# Minibinder variants against an Actinomycetota molybdopterin oxidoreductase

The target is a molybdopterin oxidoreductase from Actinomycetota, possibly a single domain of it.

Target sequence: MHLAHYLGLLHRSQNDLADAFRAVRLGHPREPDLYGVCERLAAQCRDQARRLEPFLRRYGPSAPEEPERMHGTLFSGARRGALGLLRDLHDLYLLATECEVSWALIGHAAKGARDEELLDLVRHCGQETAVHLLWLRSRMRQAAPQALVVQAW

Starting binder sequence: MKKIIKKYAKLLEKALKKMKKSDDIEEAYEEFRRPVTLAYAEEFFGLSDNGNNDELFKFDEIFDEFFDEQTEKFFSAFLR

Predicted structure:
Amino acid sequence: MHLAHYLGLLHRSQNDLADAFRAVRLGHPREPDLYGVCERLAAQCRDQARRLEPFLRRYGPSAPEEPERMHGTLFSGARRGALGLLRDLHDLYLLATECEVSWALIGHAAKGARDEELLDLVRHCGQETAVHLLWLRSRMRQAAPQALVVQAW
Amino acid sequence: MKKIIKKYAKLLEKALKKMKKSDDIEEAYEEFRRPVTLAYAEEFFGLSDNGNNDELFKFDEIFDEFFDEQTEKFFSAFLR
């Protein structure tokens, strides 16, 4: 069932995003907010992936077809400096956006399947993902003056 | 909200005084920005934890305008 395949891709995406948050946390130790925030957001992503696992089993084995590039590995490791931080935050935003889209599509599929438990999960995780995106967007704006202006001096 | 803005204004004042004593512009800016960024994250997730999405969006808009204004003041002091 194609739904099972999409659930599997989202499960991978959430774990990849959790790993990316932790890498950014470790790669930018001079940023006092990232230590706590990235740990918190990574833990939320891993918990979302864990909560998907019963539904991966419910909808059965996914088709072994070649996974489309719904997401690739956009993040390959933390960068350095102020510009590096801005680019890392940008990558996190793109990864989180992929997760948001996937939760929305799975939500529509869950309505068609009349799966109230999956709909409840989509609502909870969608709300968390919306907070991730808002924080990331604002944090990029906070990082931009130093990254884009001061380094040009 | 008002309490946090007052704290940010004090941090800027402190950073501008240090700038007058220091040749390291980046260090002075970071001494302003880092505490402000941390205080922002604490308020942001405090509002999020309370489930107060309307106040979270309002806070984010007010902070964004404030941060832009203070950053402009800081950079104007260097560019002149």

Nothing here is measured in the laboratory: every structure and outcome is a computed prediction.

## Isoleucine in place of Phe44, phenylalanine in place of Asp64

Predicted binding deteriorates versus the starting design, which remains the incumbent. On binder helix 2, Phe44 covers target Val131, Leu134 and Trp135, whereas the smaller isoleucine reaches only Leu134. On helix 3, Phe64 lies against target Ser138, Arg141 and Gln142 but gives up the aspartate's salt bridge to Arg141, and binder Asp60 loses its bridge too. Reduced hydrophobic coverage and lost charge pairing could both contribute.

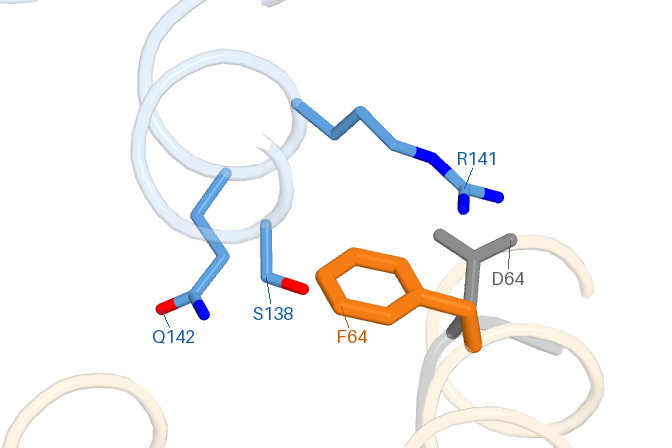
Phenylalanine in place of Asp64 near target Ser138, Arg141 and Gln142, with the old side chain gray, the new one orange and target residues blue. Each close-up shows one of several predicted models, with close polar atoms joined by dashes; the text follows the consensus of the predictions, so the two can differ.

## Isoleucine in place of Leu56, asparagine in place of Asp60, tryptophan in place of Phe63, isoleucine in place of Leu79

When these helix 3 mutations are modeled, the complex is destabilized, and the incumbent stays. Asn60 keeps the hydrogen bond to target Ser138 but, being neutral, cannot form the salt bridge to Arg141. Ile56 and Trp63 only graze target Leu134 and Gln142, respectively, where their predecessors rest firmly. Ile79 preserves contact with target Trp153, so the cost probably lies among the other mutations.

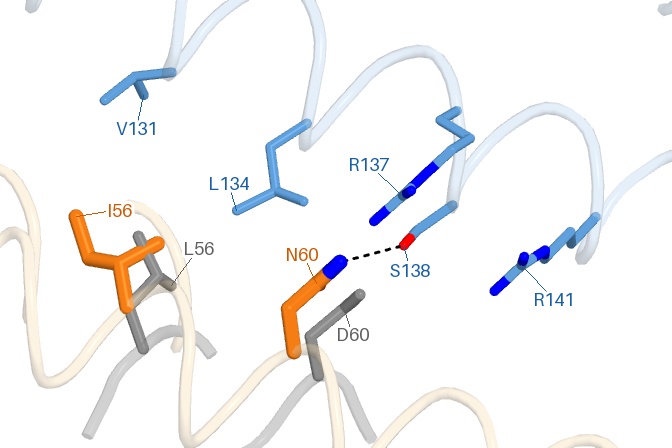
Asparagine in place of Asp60 and isoleucine in place of Leu56, with target Val131, Leu134, Ser138 and Arg141.

## Isoleucine in place of Glu42, leucine in place of Phe45, asparagine in place of Asp64, phenylalanine in place of Leu79

This variant is predicted to bind about as well as the incumbent and is not carried forward. Leu45, on helix 2, keeps target Val37 and Arg40 and adds Gly36, but leaves Leu41 and Trp135. Asn64 trades the salt bridge to target Arg141 for hydrogen bonds to Ser138 and Gln142, while binder Tyr40 lets go of Ser138. Phe79 still meets target Trp153, and position 42 stays off the interface. Gains and losses may cancel.

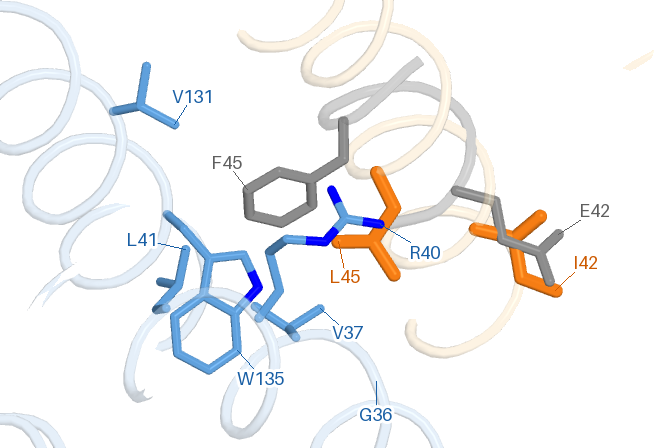
Leucine in place of Phe45 and isoleucine in place of Glu42, with target Gly36, Val37, Arg40, Leu41 and Trp135.

## Valine in place of Glu26, phenylalanine in place of Tyr29, serine in place of Thr37, leucine in place of Asp64

Were the binder to take on these mutations, the predicted result would be improved binding, and this variant becomes the incumbent. On helix 2, Val26 exchanges a hydrogen bond to target Gln146 for nonpolar contact with Val150, and Phe29 stays against Gln146. Ser37 hydrogen-bonds to target Gln142, where threonine leans on Asp33 and Arg139. Leu64 rests on target Ser138 and Arg141.

The salt bridges from binder positions 60 and 64 to target Arg141 disappear, so they appear dispensable. No single mutation can be credited with the gain.

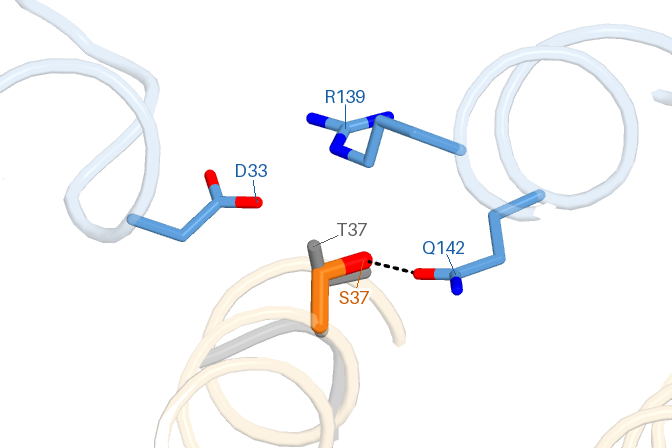
Serine in place of Thr37, with target Asp33, Arg139 and Gln142.

## Threonine in place of Glu30, valine in place of Tyr40, tyrosine in place of Phe44, glutamate in place of Phe45

With these helix 2 mutations in place, the binder is expected to bind far worse, and the incumbent is kept. Phe45 spans target Val37, Arg40, Leu41, Val131 and Trp135, but glutamate retains only Val37 and brings charge to a largely hydrophobic patch. Val40 loses the tyrosine's hydrogen bond to target Ser138. Tyr44 gains one to the backbone of target Leu134 but leaves Val131, and Thr30 still bonds to target Gln146. Lost aromatic packing is a likely cause.

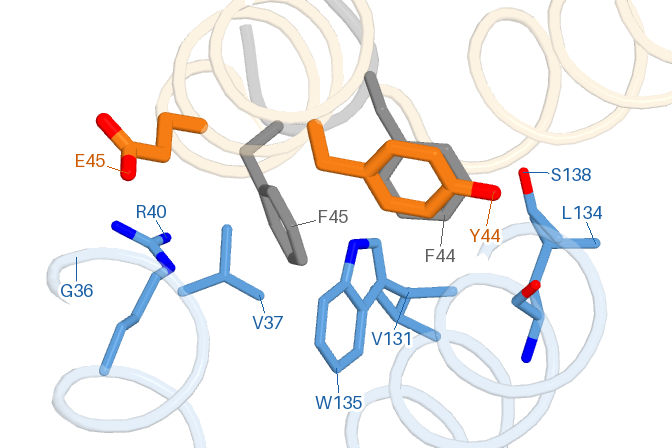
Glutamate in place of Phe45 and tyrosine in place of Phe44, with target Val37, Arg40, Val131, Leu134 and Trp135.

## Tyrosine in place of Ala41, tyrosine in place of Leu79

Predicted binding deteriorates sharply versus the incumbent, which stands. Ala41, on helix 2, sits just within reach of target Asp33, Val37 and Trp135, while tyrosine presses against Asp33, Gly36 and Val37. Near the binder's C-terminus, Tyr79 meets target Trp153, where the incumbent's leucine has no lasting contact. The added contacts do not explain the loss, although a large ring at position 41 may crowd the interface.

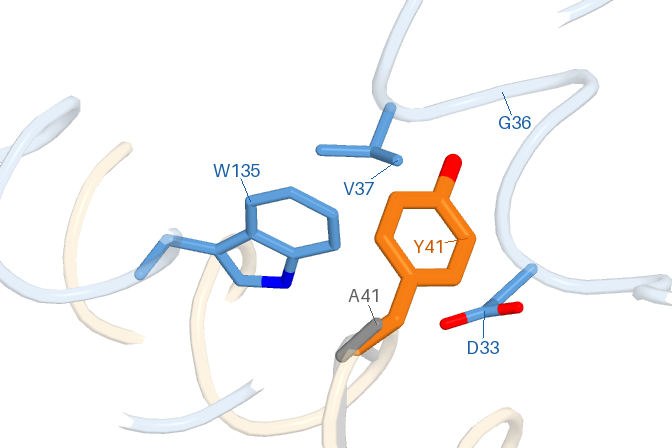
Tyrosine in place of Ala41, with target Asp33, Gly36, Val37 and Trp135.

## Leucine in place of Arg33, arginine in place of Leu38, histidine in place of Ser48, threonine in place of Phe63

When this set is modeled, the complex is strongly destabilized, and the variant is dropped. Leu33 lies against target Gln146 but forfeits the arginine's salt bridge to Glu31, a residue in a target loop. Arg38 keeps target Pro32 and loses Asp33, despite the complementary charge. Thr63 falls short of target Gln142, which the phenylalanine touches. Closer contact between His48 and target Val131 evidently does not compensate.

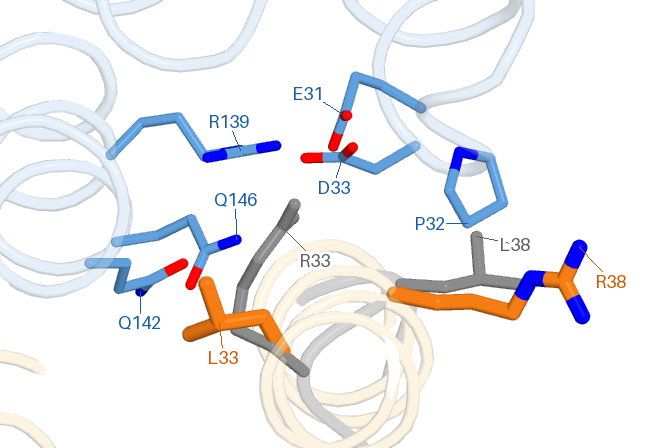
Leucine in place of Arg33 and arginine in place of Leu38, with target Glu31, Pro32, Asp33 and Gln146.

## Tryptophan in place of Phe32, lysine in place of Glu65

This variant is predicted to bind better and becomes the incumbent. Neither position 32, on helix 2, nor position 65, on helix 3, touches the target consistently before or after mutation, so the contacts do not explain the gain. The larger ring or the reversed charge might support the binder's own fold, but that is conjecture.

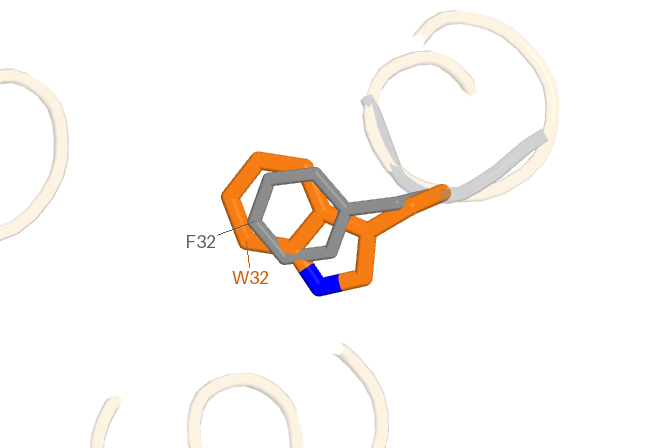
Tryptophan in place of Phe32, with no target residue close enough to be drawn.

## Arginine in place of Ser37, methionine in place of Leu38, asparagine in place of Leu56, methionine in place of Phe75

Were the binder to adopt these mutations, the predicted result would be a large loss of binding, so the incumbent stays. Arg37 loses the serine's hydrogen bond to target Gln142 and sits near the like-charged Arg139. It pairs with target Glu31, but binder Arg33 loses that same partner, suggesting that the arginines compete. Polar Asn56 largely withdraws from target Leu134. Met38 preserves contact with target Pro32 and Asp33, and Met75 keeps target Val150 while adding Val149.

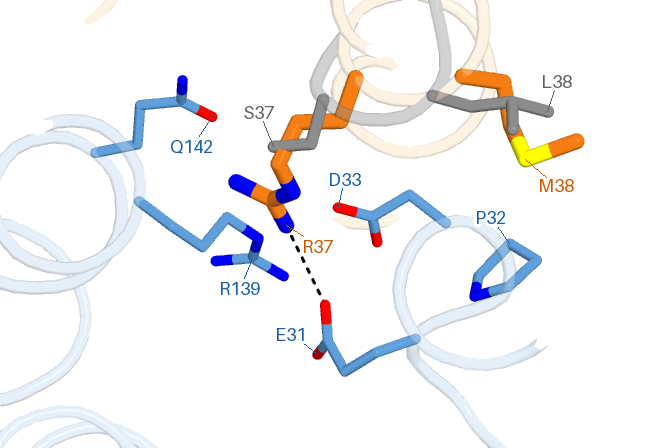
Arginine in place of Ser37 and methionine in place of Leu38, with target Glu31, Pro32, Asp33, Arg139 and Gln142.

## Asparagine in place of Arg34, aspartate in place of Ala41

With this helix 2 pair in place, the binder is expected to bind far worse, and neither mutation is retained. Arg34 lies along target Arg30 and Pro32 and forms a salt bridge with Glu31, whereas the short asparagine keeps only Pro32. Binder Glu27 also loses its bridge to target Arg30. Asp41 hydrogen-bonds to target Trp135 but places a negative charge beside Asp33. Both mutations plausibly worsen the electrostatic match.

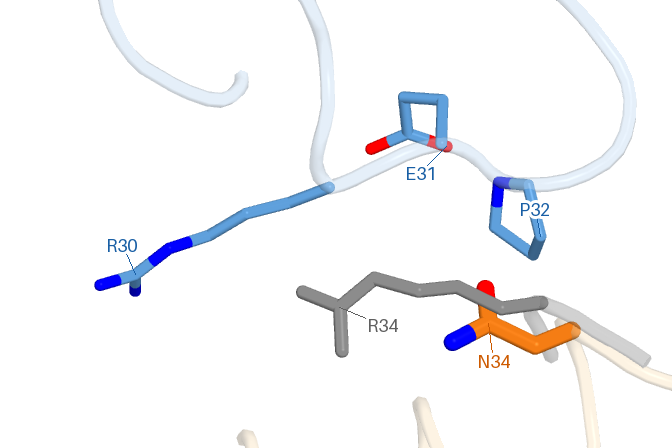
Asparagine in place of Arg34, with target Arg30, Glu31 and Pro32.

## Asparagine in place of Arg33, tryptophan in place of Arg34, histidine in place of Leu38, asparagine in place of Phe67

Predicted binding falls steeply versus the incumbent, which is kept. The variant cannot be placed reliably on the target, so its contacts are unknown. It removes both arginines that pair with target Glu31, the leucine on target Pro32 and Asp33, and a helix 3 ring on target Gln142. Their combined loss may leave too little to hold the binder in position.

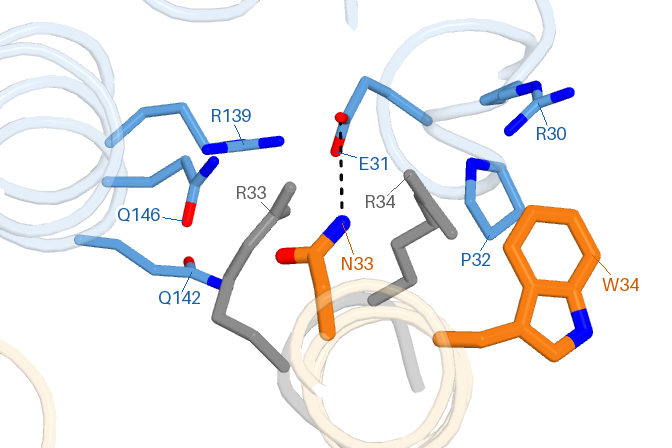
Tryptophan in place of Arg34 and asparagine in place of Arg33, with target Arg30, Glu31, Pro32 and Gln146.

## Leucine in place of Phe29, aspartate in place of Arg33, phenylalanine in place of Ser37, leucine in place of Phe75

When these mutations are modeled, the complex is greatly destabilized, and the incumbent stands. Asp33 of the binder reverses the charge that pairs with target Glu31 and only brushes Gln146. Phe37 contacts target Asp33, Arg139 and Gln142, but its ring cannot replace the serine's hydrogen bond. Leu29 keeps target Gln146 and adds Val150, while Leu75 loosens from Val150 and binder Val26 leaves it. Lost polar pairing and looser packing may both matter.

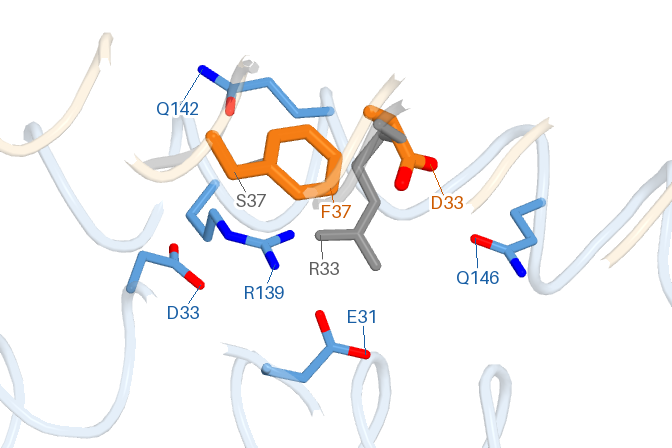
Phenylalanine in place of Ser37 and aspartate in place of Arg33, with target Glu31, Asp33, Arg139, Gln142 and Gln146.

## Arginine in place of Glu30, tyrosine in place of Phe44, lysine in place of Phe63, leucine in place of Phe67

This variant is predicted to bind far worse and is discarded. Its position on the target is too uncertain for contacts to be assigned. In the incumbent, Glu30 hydrogen-bonds to target Gln146, Phe63 and Phe67 rest on target Gln142, and Phe44 covers the hydrophobic patch around target Leu134. All of these sites change together, so the cause cannot be localized.

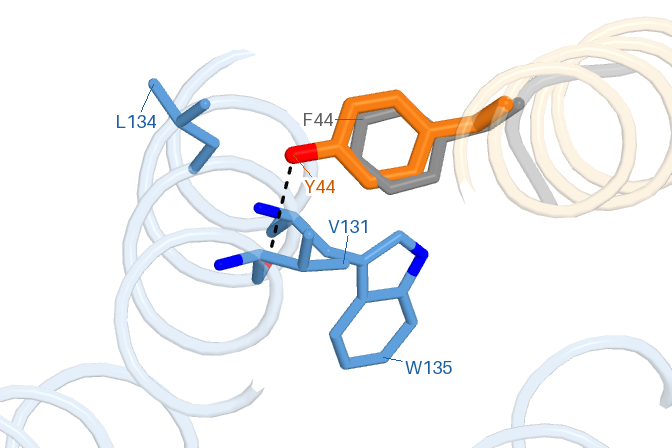
Tyrosine in place of Phe44, with target Val131, Leu134 and Trp135.

## Lysine in place of Glu30, valine in place of Phe44, asparagine in place of Leu64, tyrosine in place of Phe67

Were the binder to take on this set, the predicted result would be a loss of binding, and the incumbent is unchanged. Val44, like isoleucine earlier, keeps target Leu134 but misses Val131 and Trp135, suggesting that the patch needs a broader side chain. Lys30 touches target Gln146 without the glutamate's hydrogen bond. New hydrogen bonds from Asn64 to target Ser138 and from Tyr67 to the backbone of target Gln142 apparently do not make up the difference.

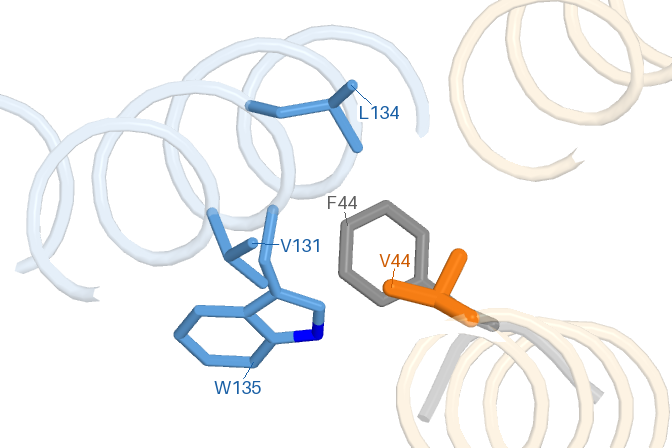
Valine in place of Phe44, with target Val131, Leu134 and Trp135.

## Tyrosine in place of Phe75, phenylalanine in place of Leu79

With these mutations at the end of helix 3, the binder is expected to bind about the same, and the incumbent stays. Tyr75 keeps the ring against target Val150 and adds a hydrogen bond to Gln146. Phe79 reaches target Trp153, which the leucine does not steadily contact. Extra contacts at this edge seem to add little.

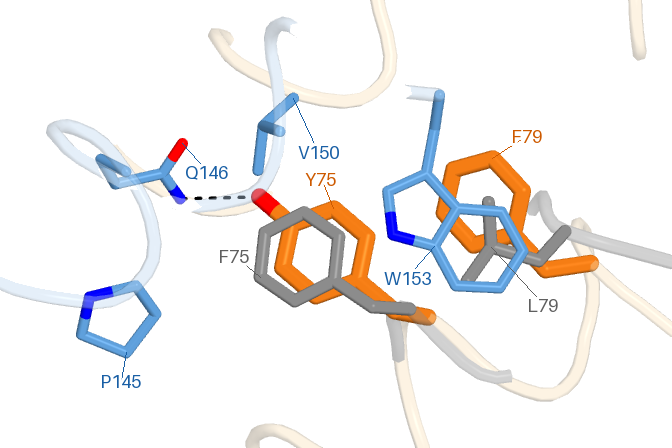
Tyrosine in place of Phe75 and phenylalanine in place of Leu79, with target Gln146, Val150 and Trp153.

## Tyrosine in place of Ala15, phenylalanine in place of Leu79

Predicted binding holds steady versus the incumbent, and the variant is not adopted. Position 15, on helix 1, makes no regular target contact as either residue. Phe79 now settles against target Val150 rather than Trp153. Its shifting partner and the unchanged outcome suggest a loosely constrained position.

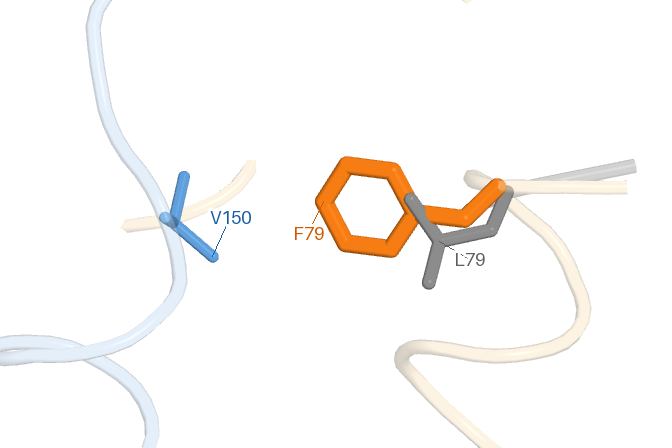
Phenylalanine in place of Leu79, with target Val150.

## Methionine in place of Ser37, glutamine in place of Leu38

When these neighboring mutations are modeled, the complex is strongly destabilized, and the incumbent is retained. Met37 lies against target Arg139 and Gln142 without the serine's hydrogen bond, and Gln38 keeps target Pro32 but loses Asp33. Binder Arg34 also loses its salt bridge to target Glu31, and binder Tyr40 its hydrogen bond to target Ser138. These wider losses suggest that the longer side chains disturb the seating of helix 2.

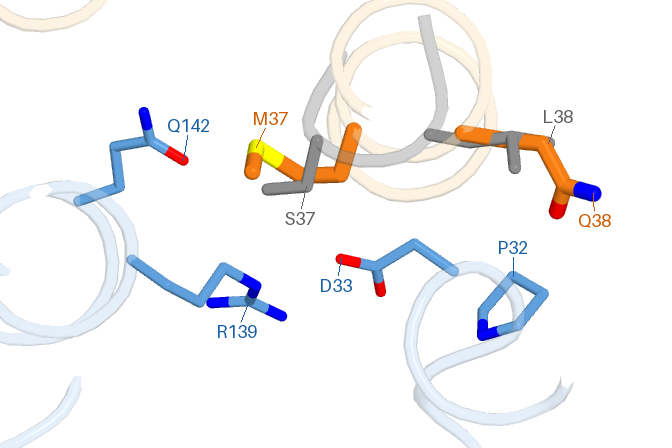
Methionine in place of Ser37 and glutamine in place of Leu38, with target Pro32, Asp33, Arg139 and Gln142.

## Glutamine in place of Glu27, leucine in place of Phe29, proline in place of Phe67, leucine in place of Phe75

This variant is predicted to bind much worse and is set aside. Neutral Gln27 loses the salt bridge to target Arg30. Pro67 abandons target Gln142 and, lacking a backbone amide hydrogen, may distort helix 3. As before, Leu29 contacts target Gln146 and Val150, while Leu75 only skims Pro145 and Val150.

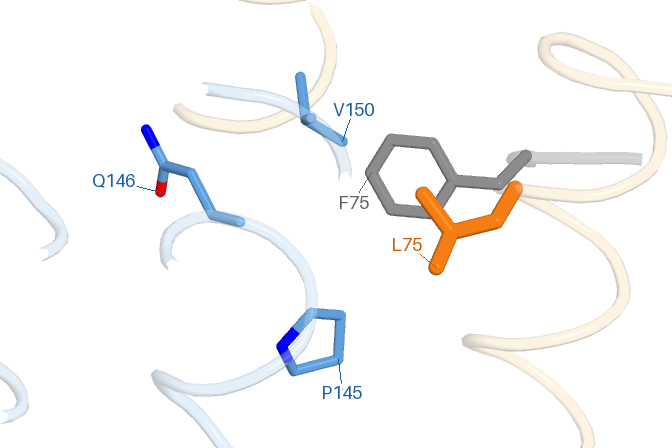
Leucine in place of Phe75, with target Pro145, Gln146 and Val150.

## Tyrosine in place of Arg34, asparagine in place of Leu38, leucine in place of Phe45, valine in place of Phe67

Were the binder to carry these mutations, the predicted result would be a large loss of binding, and the incumbent stays. Tyr34 loses the salt bridge to target Glu31, Asn38 hardly reaches target Pro32 and Asp33, and Val67 leaves target Gln142. Leu45 again gives up target Leu41 and Trp135. It appears in an earlier variant with unchanged predicted binding, so the other mutations are the likelier causes.

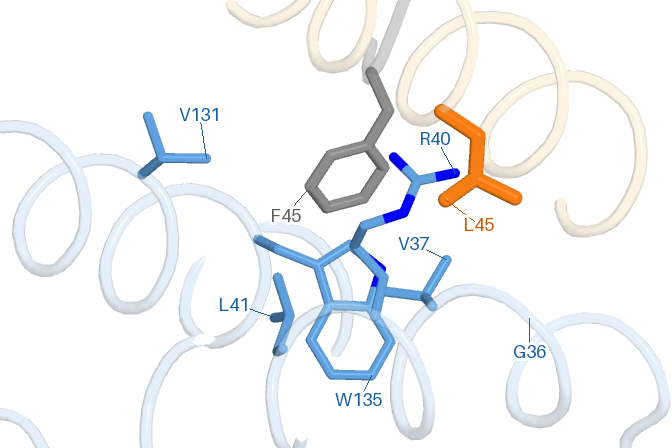
Leucine in place of Phe45, with target Gly36, Val37, Arg40, Leu41 and Trp135.

## Final design

The best design overall has valine in place of Glu26, phenylalanine in place of Tyr29, tryptophan in place of Phe32, serine in place of Thr37, leucine in place of Asp64 and lysine in place of Glu65. It is predicted to bind better than the starting design, with a confidently modeled interface.

Final sequence: MKKIIKKYAKLLEKALKKMKKSDDIVEAFEEWRRPVSLAYAEEFFGLSDNGNNDELFKFDEIFLKFFDEQTEKFFSAFLR

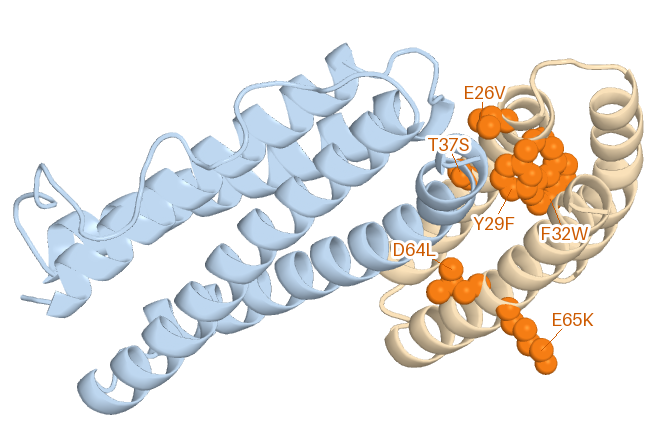
The whole final complex, with the target pale blue, the binder pale orange and side chains that differ from the start as orange spheres.

## What the predictions favor against this target

Binder helices 2 and 3 carry the interface. Because mutations always come in groups, the preference at each position is an inference.

Around the target's Arg30–Glu31 loop, the predictions favor complementary charges: binder Glu27 for Arg30, and binder Arg33 and Arg34 for Glu31. They also favor leucine at binder position 38 against target Pro32 and Asp33, a small hydroxyl side chain at 37 near target Gln142, and alanine at 41.

The target's hydrophobic patch of Val37, Leu41, Val131, Leu134 and Trp135 is best matched by binder Phe44 and Phe45, supported by Leu56 and Phe57. Leucine can be tolerated at 45. Further along, the predictions favor binder Tyr40 and Asp60 hydrogen-bonding to target Ser138, Phe63 and Phe67 against target Gln142, and Glu30 and Phe29 at target Gln146. Binder Val26 and an aromatic ring at 75 suit target Val150. Position 64 needs no salt bridge to target Arg141, and extra contacts from phenylalanine at 79 bring no predicted gain.

The changes to avoid, on these predictions, are bulk at 37 or 41, negative charge at 41 or 45, replacement of Arg33, Arg34 or Leu38, smaller side chains at 44, and loss of the rings at 63, 67 or 75.